# Mutating a nanobody against an MsrB domain

The target is the MsrB domain of peptide methionine sulfoxide reductase MsrB/MsrA from Treponema pallidum.

Target sequence: MLANLQHLSDIQYRVTQQSATETPFKNEFWNSYQPGFYLDVVSGELLFLSEDKFDSGCGWPSFSAPAYARAVIEKEDRTHNMLRTEVRSRNANSHLGHVFKDGPPERGGLRYCINSAALRFVAR

Starting nanobody, numbered sequentially along the chain: DVQLVESGGGLVQPGGSLRLSCAASGFTLSRYTMGWFRQAPGKEREFIGAINRYDGNAYYADSEQGRFTISRDNSKNTLYLQMNSLRPEDTAVYYCAKFLLYVSAYADEDKRHYWGQGTLVTVSS

Here is the predicted structure of the unmutated complex.
């Protein structure tokens, strides 16, 4: 990984590097629905598209799929006395959030619940 | 038929308190994220806070300063907003909202939620 971490805010660093989770409904993109691209805040690699964003009511941005098949890495997470699947960026290995199987059935049934502080938005 | 009916609005003096109610019918309130929004004259609708369907906890917008409390009574299928230390700038129409599931990112805010008709709160001397 060659990404420069000095540009990260405290919350961006804690989320991406220390696996912190933002407060629901108190993060930049939970209620944002503008067309564009969601990039890794660390490396600028493409992670999600606005076309895959949907409202789940969870209080964080939710996506039905990554931007392309290998944009993210999924790992088992047993923290907080829960079994969840952690999602990390492929190149920067940033902690992003978790993926769940309770998403829209017509879009594959997945819900990528992602911390806003892991993302940078570029309008299209 | 889904219905949300807000009540409890009215005229209150600065520093006063008011409890708003949102009676839900046609669905089980606890199965959905439920929120409160408000719209002051000439302003866009503003998120106040929500009870998250996933953990049942209330969360509040960054602009909220600890004066408001969201709760629910599942036996009455009713959502509440307790407002304390009211100020003239809290004057607005207050809306209860049911967060719709799986709505497209391109949908307008009005289409991402089911809205009640609103209840007017006026804070004035």
């Amino acid at each position: 990984m060659l990404a420069n971490l000095q540009h990260l805010s405290d919350i961006q660093y804690r989320v991406t590097q220390q696996s912190a989770t933002e407060t629901p409904f108190k993060n930049e993109f939970w209620n944002s629905y503008q067309p564009g691209f969601y990039l890794d805040v660390v490396s600028g690699e493409l992670l999600f598209l606005s076309e895959d964003k949907f409202d789940s009511g969870c209080g964080w941005p939710s996506f039905s799929a990554p931007a392309y098949a290998r944009a993210v890495i999924e790992k088992e997470d047993r923290t907080h006395n829960m079994l969840r699947t952690e999602v990390r960026s492929r190149n920067a290995n940033s902690h992003l959030g978790h993926v769940f199987k309770d998403g829209p059935p017509e879009r594959g049934g997945l819900r990528y619940c992602i911390n806003s502080a892991a993302l940078r938005f570029v309008a299209r | 038929d889904v219905q949300l009916v807000e009540s409890g609005g009215g005229l209150v003096q600065p520093g006063g308190s008011l409890r708003l109610s949102c009676a839900a019918s046609g669905f089980t309130l606890s199965r959905y994220t439920m929120g409160w929004f408000r719209q002051a004259p000439g302003k866009e609708r503003e998120f106040i806070g929500a009870i998250n369907r996933y953990d049942g906890n209330a969360y509040y917008a960054d602009s909220e300063q600890g004066r408001f409390t969201i709760s629910r009574d599942n036996s009455k299928n009713t959502l509440y907003l307790q407002m304390n230390s009211l100020r003239p700038e809290d004057t607005a129409v207050y809306y209860c909202a049911k967060f719709l599931l799986y709505v497209s990112a391109y949908a307008d805010e009005d289409k991402r939620h089911y809205w009640g008709q609103g209840t007017l709160v006026t804070v004035s001397s």

All structures and binding outcomes here are computed predictions, not laboratory measurements.

1. Q: The binder's Tyr59 rests on target Thr23, Pro24 and Phe25, and its Leu101 grazes Asp55 and Ser56. Its Tyr102 lies against Phe54, Gly103 and Pro104 and, like neighboring Val103, pairs backbones with target Asp55. Does Tyr59→Ile/Leu101→Thr/Tyr102→Met/Val103→Met improve predicted binding?

A: No, predicted binding is far worse, so the starting design remains the reference, our running best. No reliable binding arrangement emerges. Removing two interface rings may matter, but this step cannot separate the mutations.

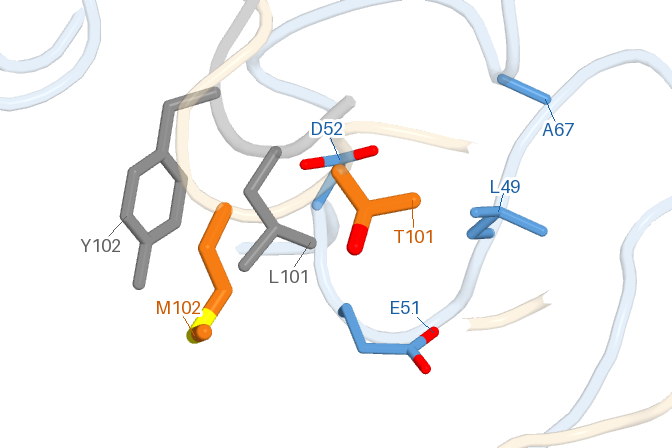
Tyr102→Met/Leu101→Thr overlaid in the variant's pose, with old side chains gray, new ones orange, and target Leu49, Glu51, Asp52 and Ala67 blue. In every panel, a dashed line is a polar contact in that particular model; some don't hold up in repeat predictions, and the text doesn't count them.

2. Q: Further along the binder's CDR3 loop from Tyr102, Ala105 contacts target Tyr33 and Lys53, Tyr106 hydrogen-bonds to target Ser50, Glu51 and Arg124, and His113 skims target Asp55. Does the Tyr102→Gly/Ala105→Ser/Tyr106→Ser/His113→Tyr variant lose predicted affinity?

A: No, predicted affinity is roughly preserved, and the reference stays. Gly102 and Ser106 make only light contact, but Ser105 hydrogen-bonds to the target's Glu51 backbone and Tyr113 to its Asn31. Binder Asp62 also gains a salt bridge to target Lys26. These gains may offset the lost rings.

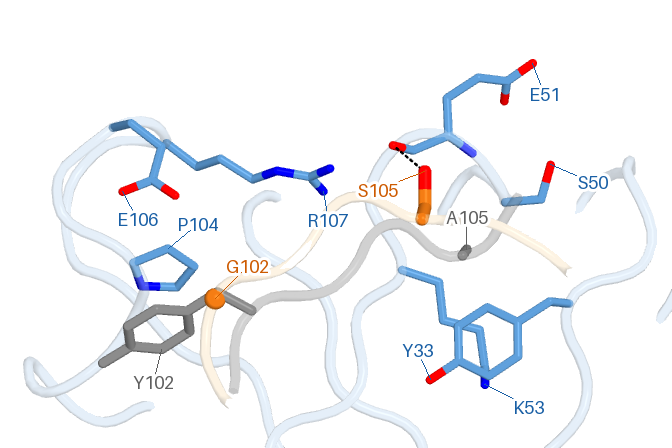
Tyr102→Gly/Ala105→Ser with target residues including Tyr33, Glu51, Lys53 and Pro104.

3. Q: Binder Arg112 hydrogen-bonds to target Asn31 and leans on Tyr33, while binder Glu109 brushes Asn31. Would you expect changing them along with Leu101 and Tyr106, as Leu101→Ser/Tyr106→Asn/Glu109→His/Arg112→Asn, to help engagement?

A: No, it is predicted to hinder engagement severely. The binder cannot be placed with confidence. Shortening Arg112 is one plausible cause among several.

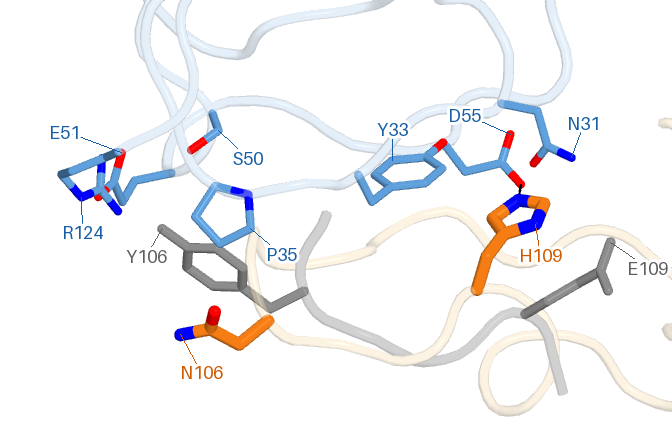
Tyr106→Asn/Glu109→His with target residues including Asn31, Tyr33, Ser50 and Glu51.

4. Q: In the binder's CDR2, Asn52 touches target Phe25 and hydrogen-bonds to the Cys58 backbone. Binder Tyr54 bonds to the target's Ser56 backbone and covers Gly57, Cys58 and Arg111. Is Asn52→Asp/Tyr54→Ser/Ala105→Gly/Glu109→Pro an upgrade?

A: No, it is a large predicted downgrade, with no convincing complex. A charge beside target Phe25, a missing ring or altered loop flexibility could each contribute.

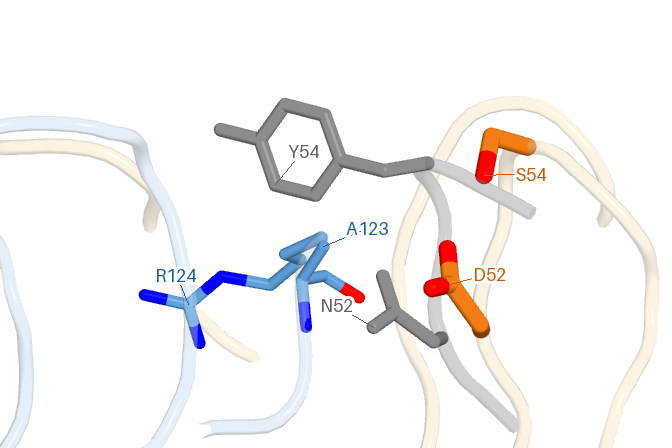
Asn52→Asp/Tyr54→Ser overlaid in the variant's pose, with target Ala123 and Arg124.

5. Q: Binder Arg112 reaches target Asn31 and Tyr33. Does Arg112→Met alone make the modelled binder bind better?

A: No, it is predicted to bind far worse, and its placement becomes uncertain. Methionine keeps much of arginine's length but lacks its charge and side-chain hydrogen-bond donors, suggesting that the polar tip matters here.

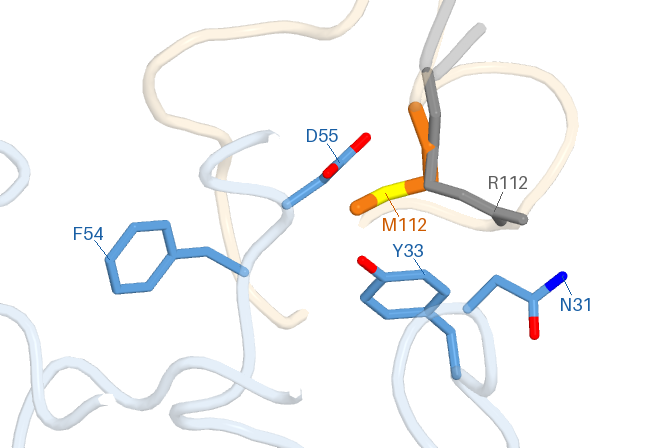
Arg112→Met with target Asn31, Tyr33, Phe54 and Asp55.

6. Q: Binder Ala50 sits against target Phe25. Does the Ala50→Phe variant lose predicted affinity?

A: Yes, much of the predicted affinity is lost, and no trustworthy pose remains. Binder Thr33, Phe47, Tyr59 and Phe99 already surround Phe25, so another ring probably has no room.

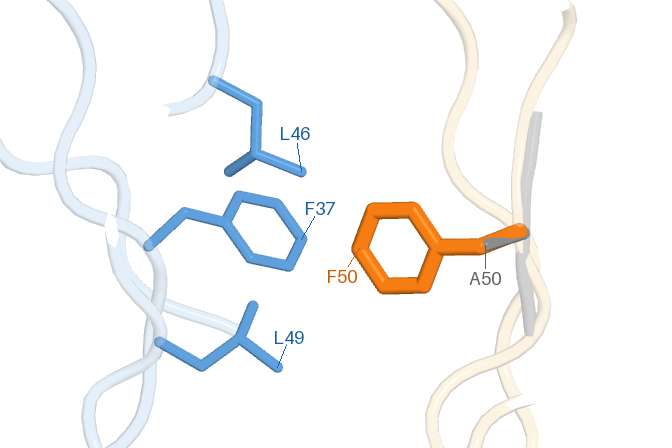
Ala50→Phe overlaid in the variant's pose, with target Phe37, Leu46 and Leu49.

7. Q: Binder Asn52 and Tyr106 both hydrogen-bond to the target, whereas Ser104 only grazes target Lys53 and Arg107, and His113 target Asp55. Would you expect Asn52→Ser/Ser104→Pro/Tyr106→Ile/His113→Phe to help engagement?

A: Yes, it is predicted to help, and this becomes the reference. The new residues touch the target lightly at most. Elsewhere, binder Tyr54 settles against target Ser56, while target Lys26 gains a hydrogen bond with the binder's Tyr60 backbone and a salt bridge with its Asp62. Proline may stiffen CDR3 usefully, but no single mutation can take the credit.

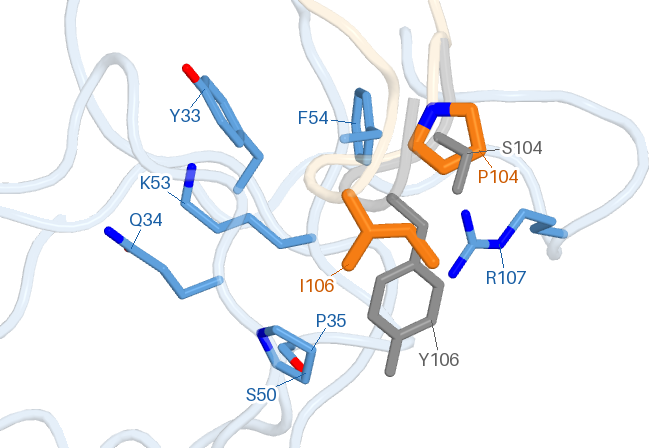
Tyr106→Ile/Ser104→Pro with target residues including Tyr33, Ser50, Lys53 and Phe54.

8. Q: Binder Asp108 has no lasting contact with the target. Is Asp108→Asn an upgrade?

A: Yes, a slight predicted upgrade, and it is carried forward. The mutation removes a negative charge, but Asn108 makes no consistent contact either, so contacts do not explain the gain.

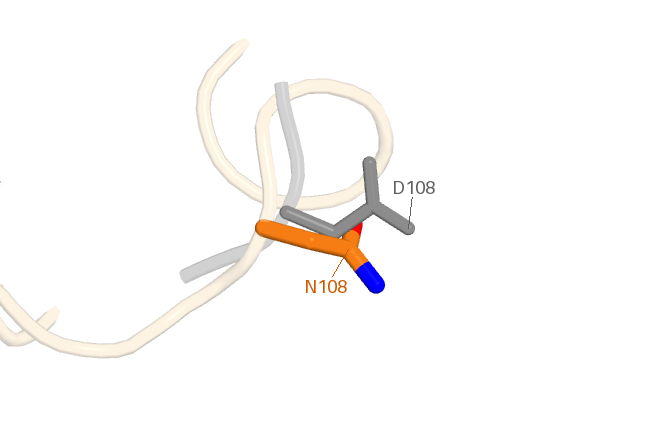
Asp108→Asn, with no target residue close enough to draw.

9. Q: Binder Thr33 touches target Phe25 and hydrogen-bonds to the Gly57 backbone, and binder Ser52 skims both. The binder's Leu101 now rests on target Ser56, and its Pro104 brushes Lys53. Does Thr33→Ser/Ser52→Asp/Leu101→Lys/Pro104→Asp improve predicted binding?

A: No, predicted binding falls sharply, leaving no dependable structure. Three new charges may be costly to shield from water at the interface.

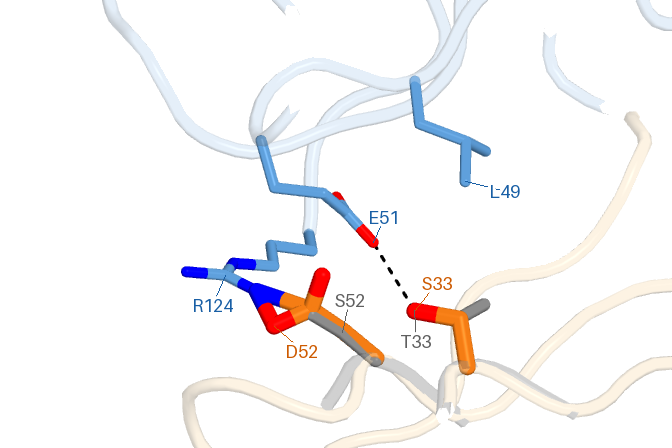
Thr33→Ser/Ser52→Asp overlaid in the variant's pose, with target Leu49, Glu51 and Arg124.

10. Q: Binder Tyr54 and Leu101 both contact target Ser56, Leu100 grazes target Asp55, and Ala105 pairs backbones with target Lys53. Does the Tyr54→Ser/Leu100→Arg/Leu101→Lys/Ala105→Gly variant lose predicted affinity?

A: No, predicted affinity holds about level, and the reference stays. However, the binder docks differently, with Ser54 against target Ala123 and Arg124, and the Arg100 backbone hydrogen-bonded to Arg124. The tie therefore says little about what the usual pose tolerates.

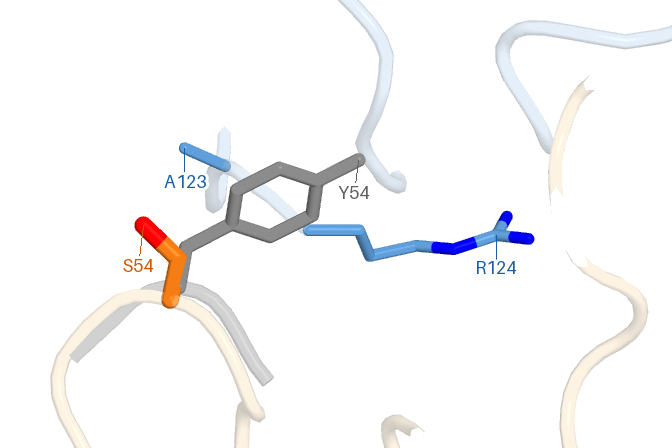
Tyr54→Ser overlaid in the variant's pose, with target Ala123 and Arg124.

11. Q: Binder Leu100 only just reaches target Asp55. Would you expect Leu100→Asn to help engagement?

A: Yes, it is predicted to help slightly, and it joins the reference. Asn100 keeps the same faint contact. An amide may suit an acidic neighbor better than leucine does, though no new bond supports that idea.

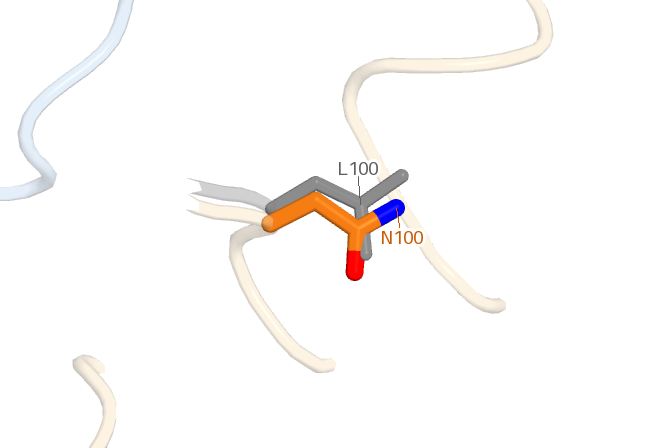
Leu100→Asn, with no target residue near enough to show.

12. Q: Binder Ile106 lightly touches target Tyr33, Ser50 and Glu51. Is Ile106→Ser an upgrade?

A: No, the prediction is more of a sidegrade, and it is not kept. Ser106 has no stable partner, and a few other contacts lapse, including the bond from binder Arg112 to target Asn31. Isoleucine apparently adds little, and that bond alone probably does not explain arginine's value.

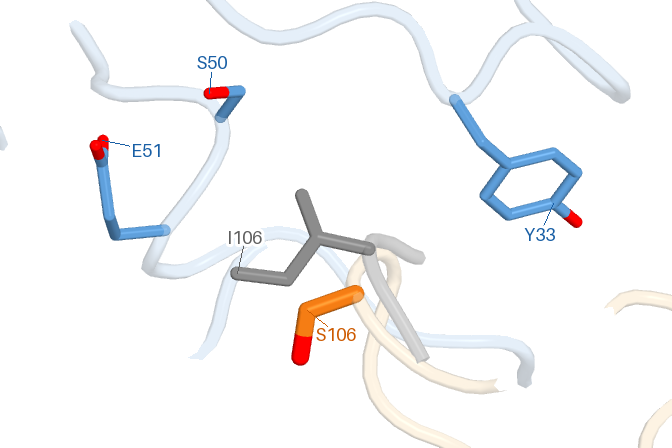
Ile106→Ser with target Tyr33, Ser50 and Glu51.

13. Q: Binder Tyr102 lies against target Phe54, Gly103, Pro104 and Pro105, and hydrogen-bonds to the backbones of target Asp55 and Asp102. Does Tyr102→Leu improve predicted binding?

A: No, predicted binding is worse. Leucine keeps much of the packing and the Asp55 bond, but loses target Pro105 and the Asp102 bond. Binder Tyr54 and Leu101 also loosen from target Ser56. Tyrosine's flat ring and hydroxyl probably fit this loop better.

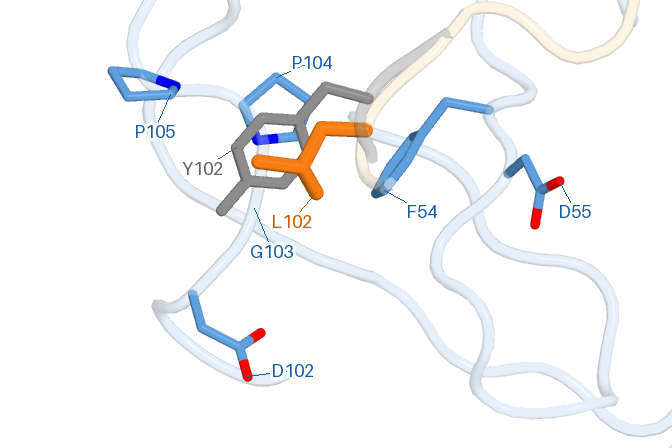
Tyr102→Leu with target Phe54, Asp55 and Asp102 through Pro105.

14. Q: Binder Tyr102 still spans target Phe54 and the Asp102 to Pro105 loop. Does the Tyr102→Thr variant lose predicted affinity?

A: Yes, predicted affinity drops steeply, with no credible docking. Short, branched threonine probably cannot replace the ring's packing. Size is not the whole story, since glycine is tolerated in step 2, where accompanying mutations may compensate.

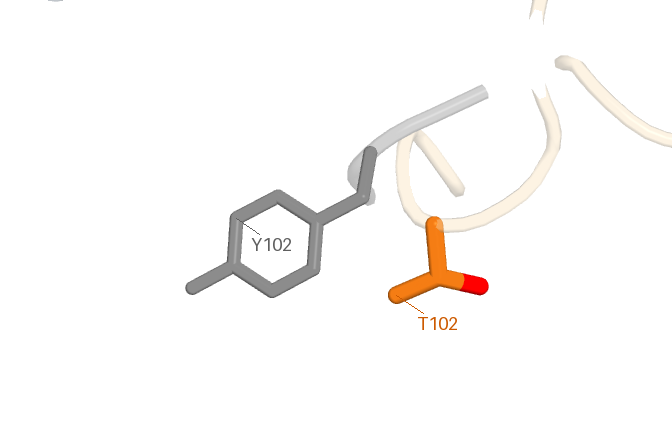
Tyr102→Thr overlaid in the variant's pose, with no target residue close enough to draw.

The best design overall is the reference from step 11: DVQLVESGGGLVQPGGSLRLSCAASGFTLSRYTMGWFRQAPGKEREFIGAISRYDGNAYYADSEQGRFTISRDNSKNTLYLQMNSLRPEDTAVYYCAKFNLYVPAIANEDKRFYWGQGTLVTVSS

It carries Asn52→Ser/Leu100→Asn/Ser104→Pro/Tyr106→Ile/Asp108→Asn/His113→Phe and is predicted to bind far better than the start, with moderate confidence in the modelled interface.

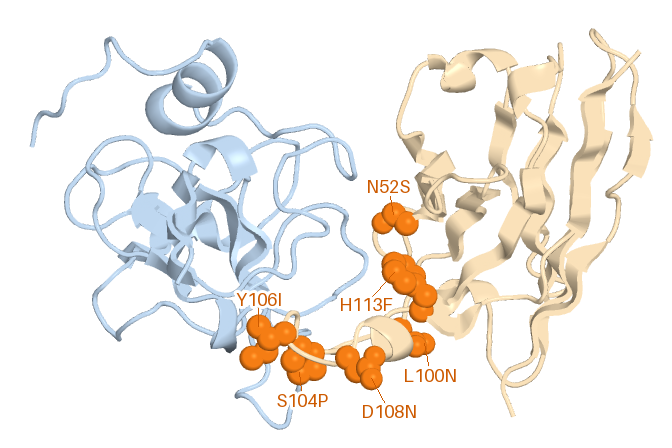
The final complex, with the target pale blue, the binder pale orange and side chains that differ from the start as orange spheres.

The predictions favor a binder that surrounds target Phe25 with Thr33, aromatic Phe47, Tyr59 and Phe99, and a small side chain at position 50. Binder Tyr54 covers target Ser56 to Cys58, while the backbone at binder positions 102, 103 and 105 pairs with target Asp55 and Lys53. Single mutations most directly support alanine at 50, tyrosine at 102 and arginine at 112, which ends up hydrogen-bonded to target Asn31 and Tyr33 and salt-bridged to Asp55.

At the binder's margins, the predictions mildly favor asparagine at 100 and 108 and accept isoleucine or serine at 106. They disfavor a bulky ring at 50, leucine or threonine at 102, and methionine at 112. Aspartate at 52 also deserves caution, though it is only tried alongside other mutations.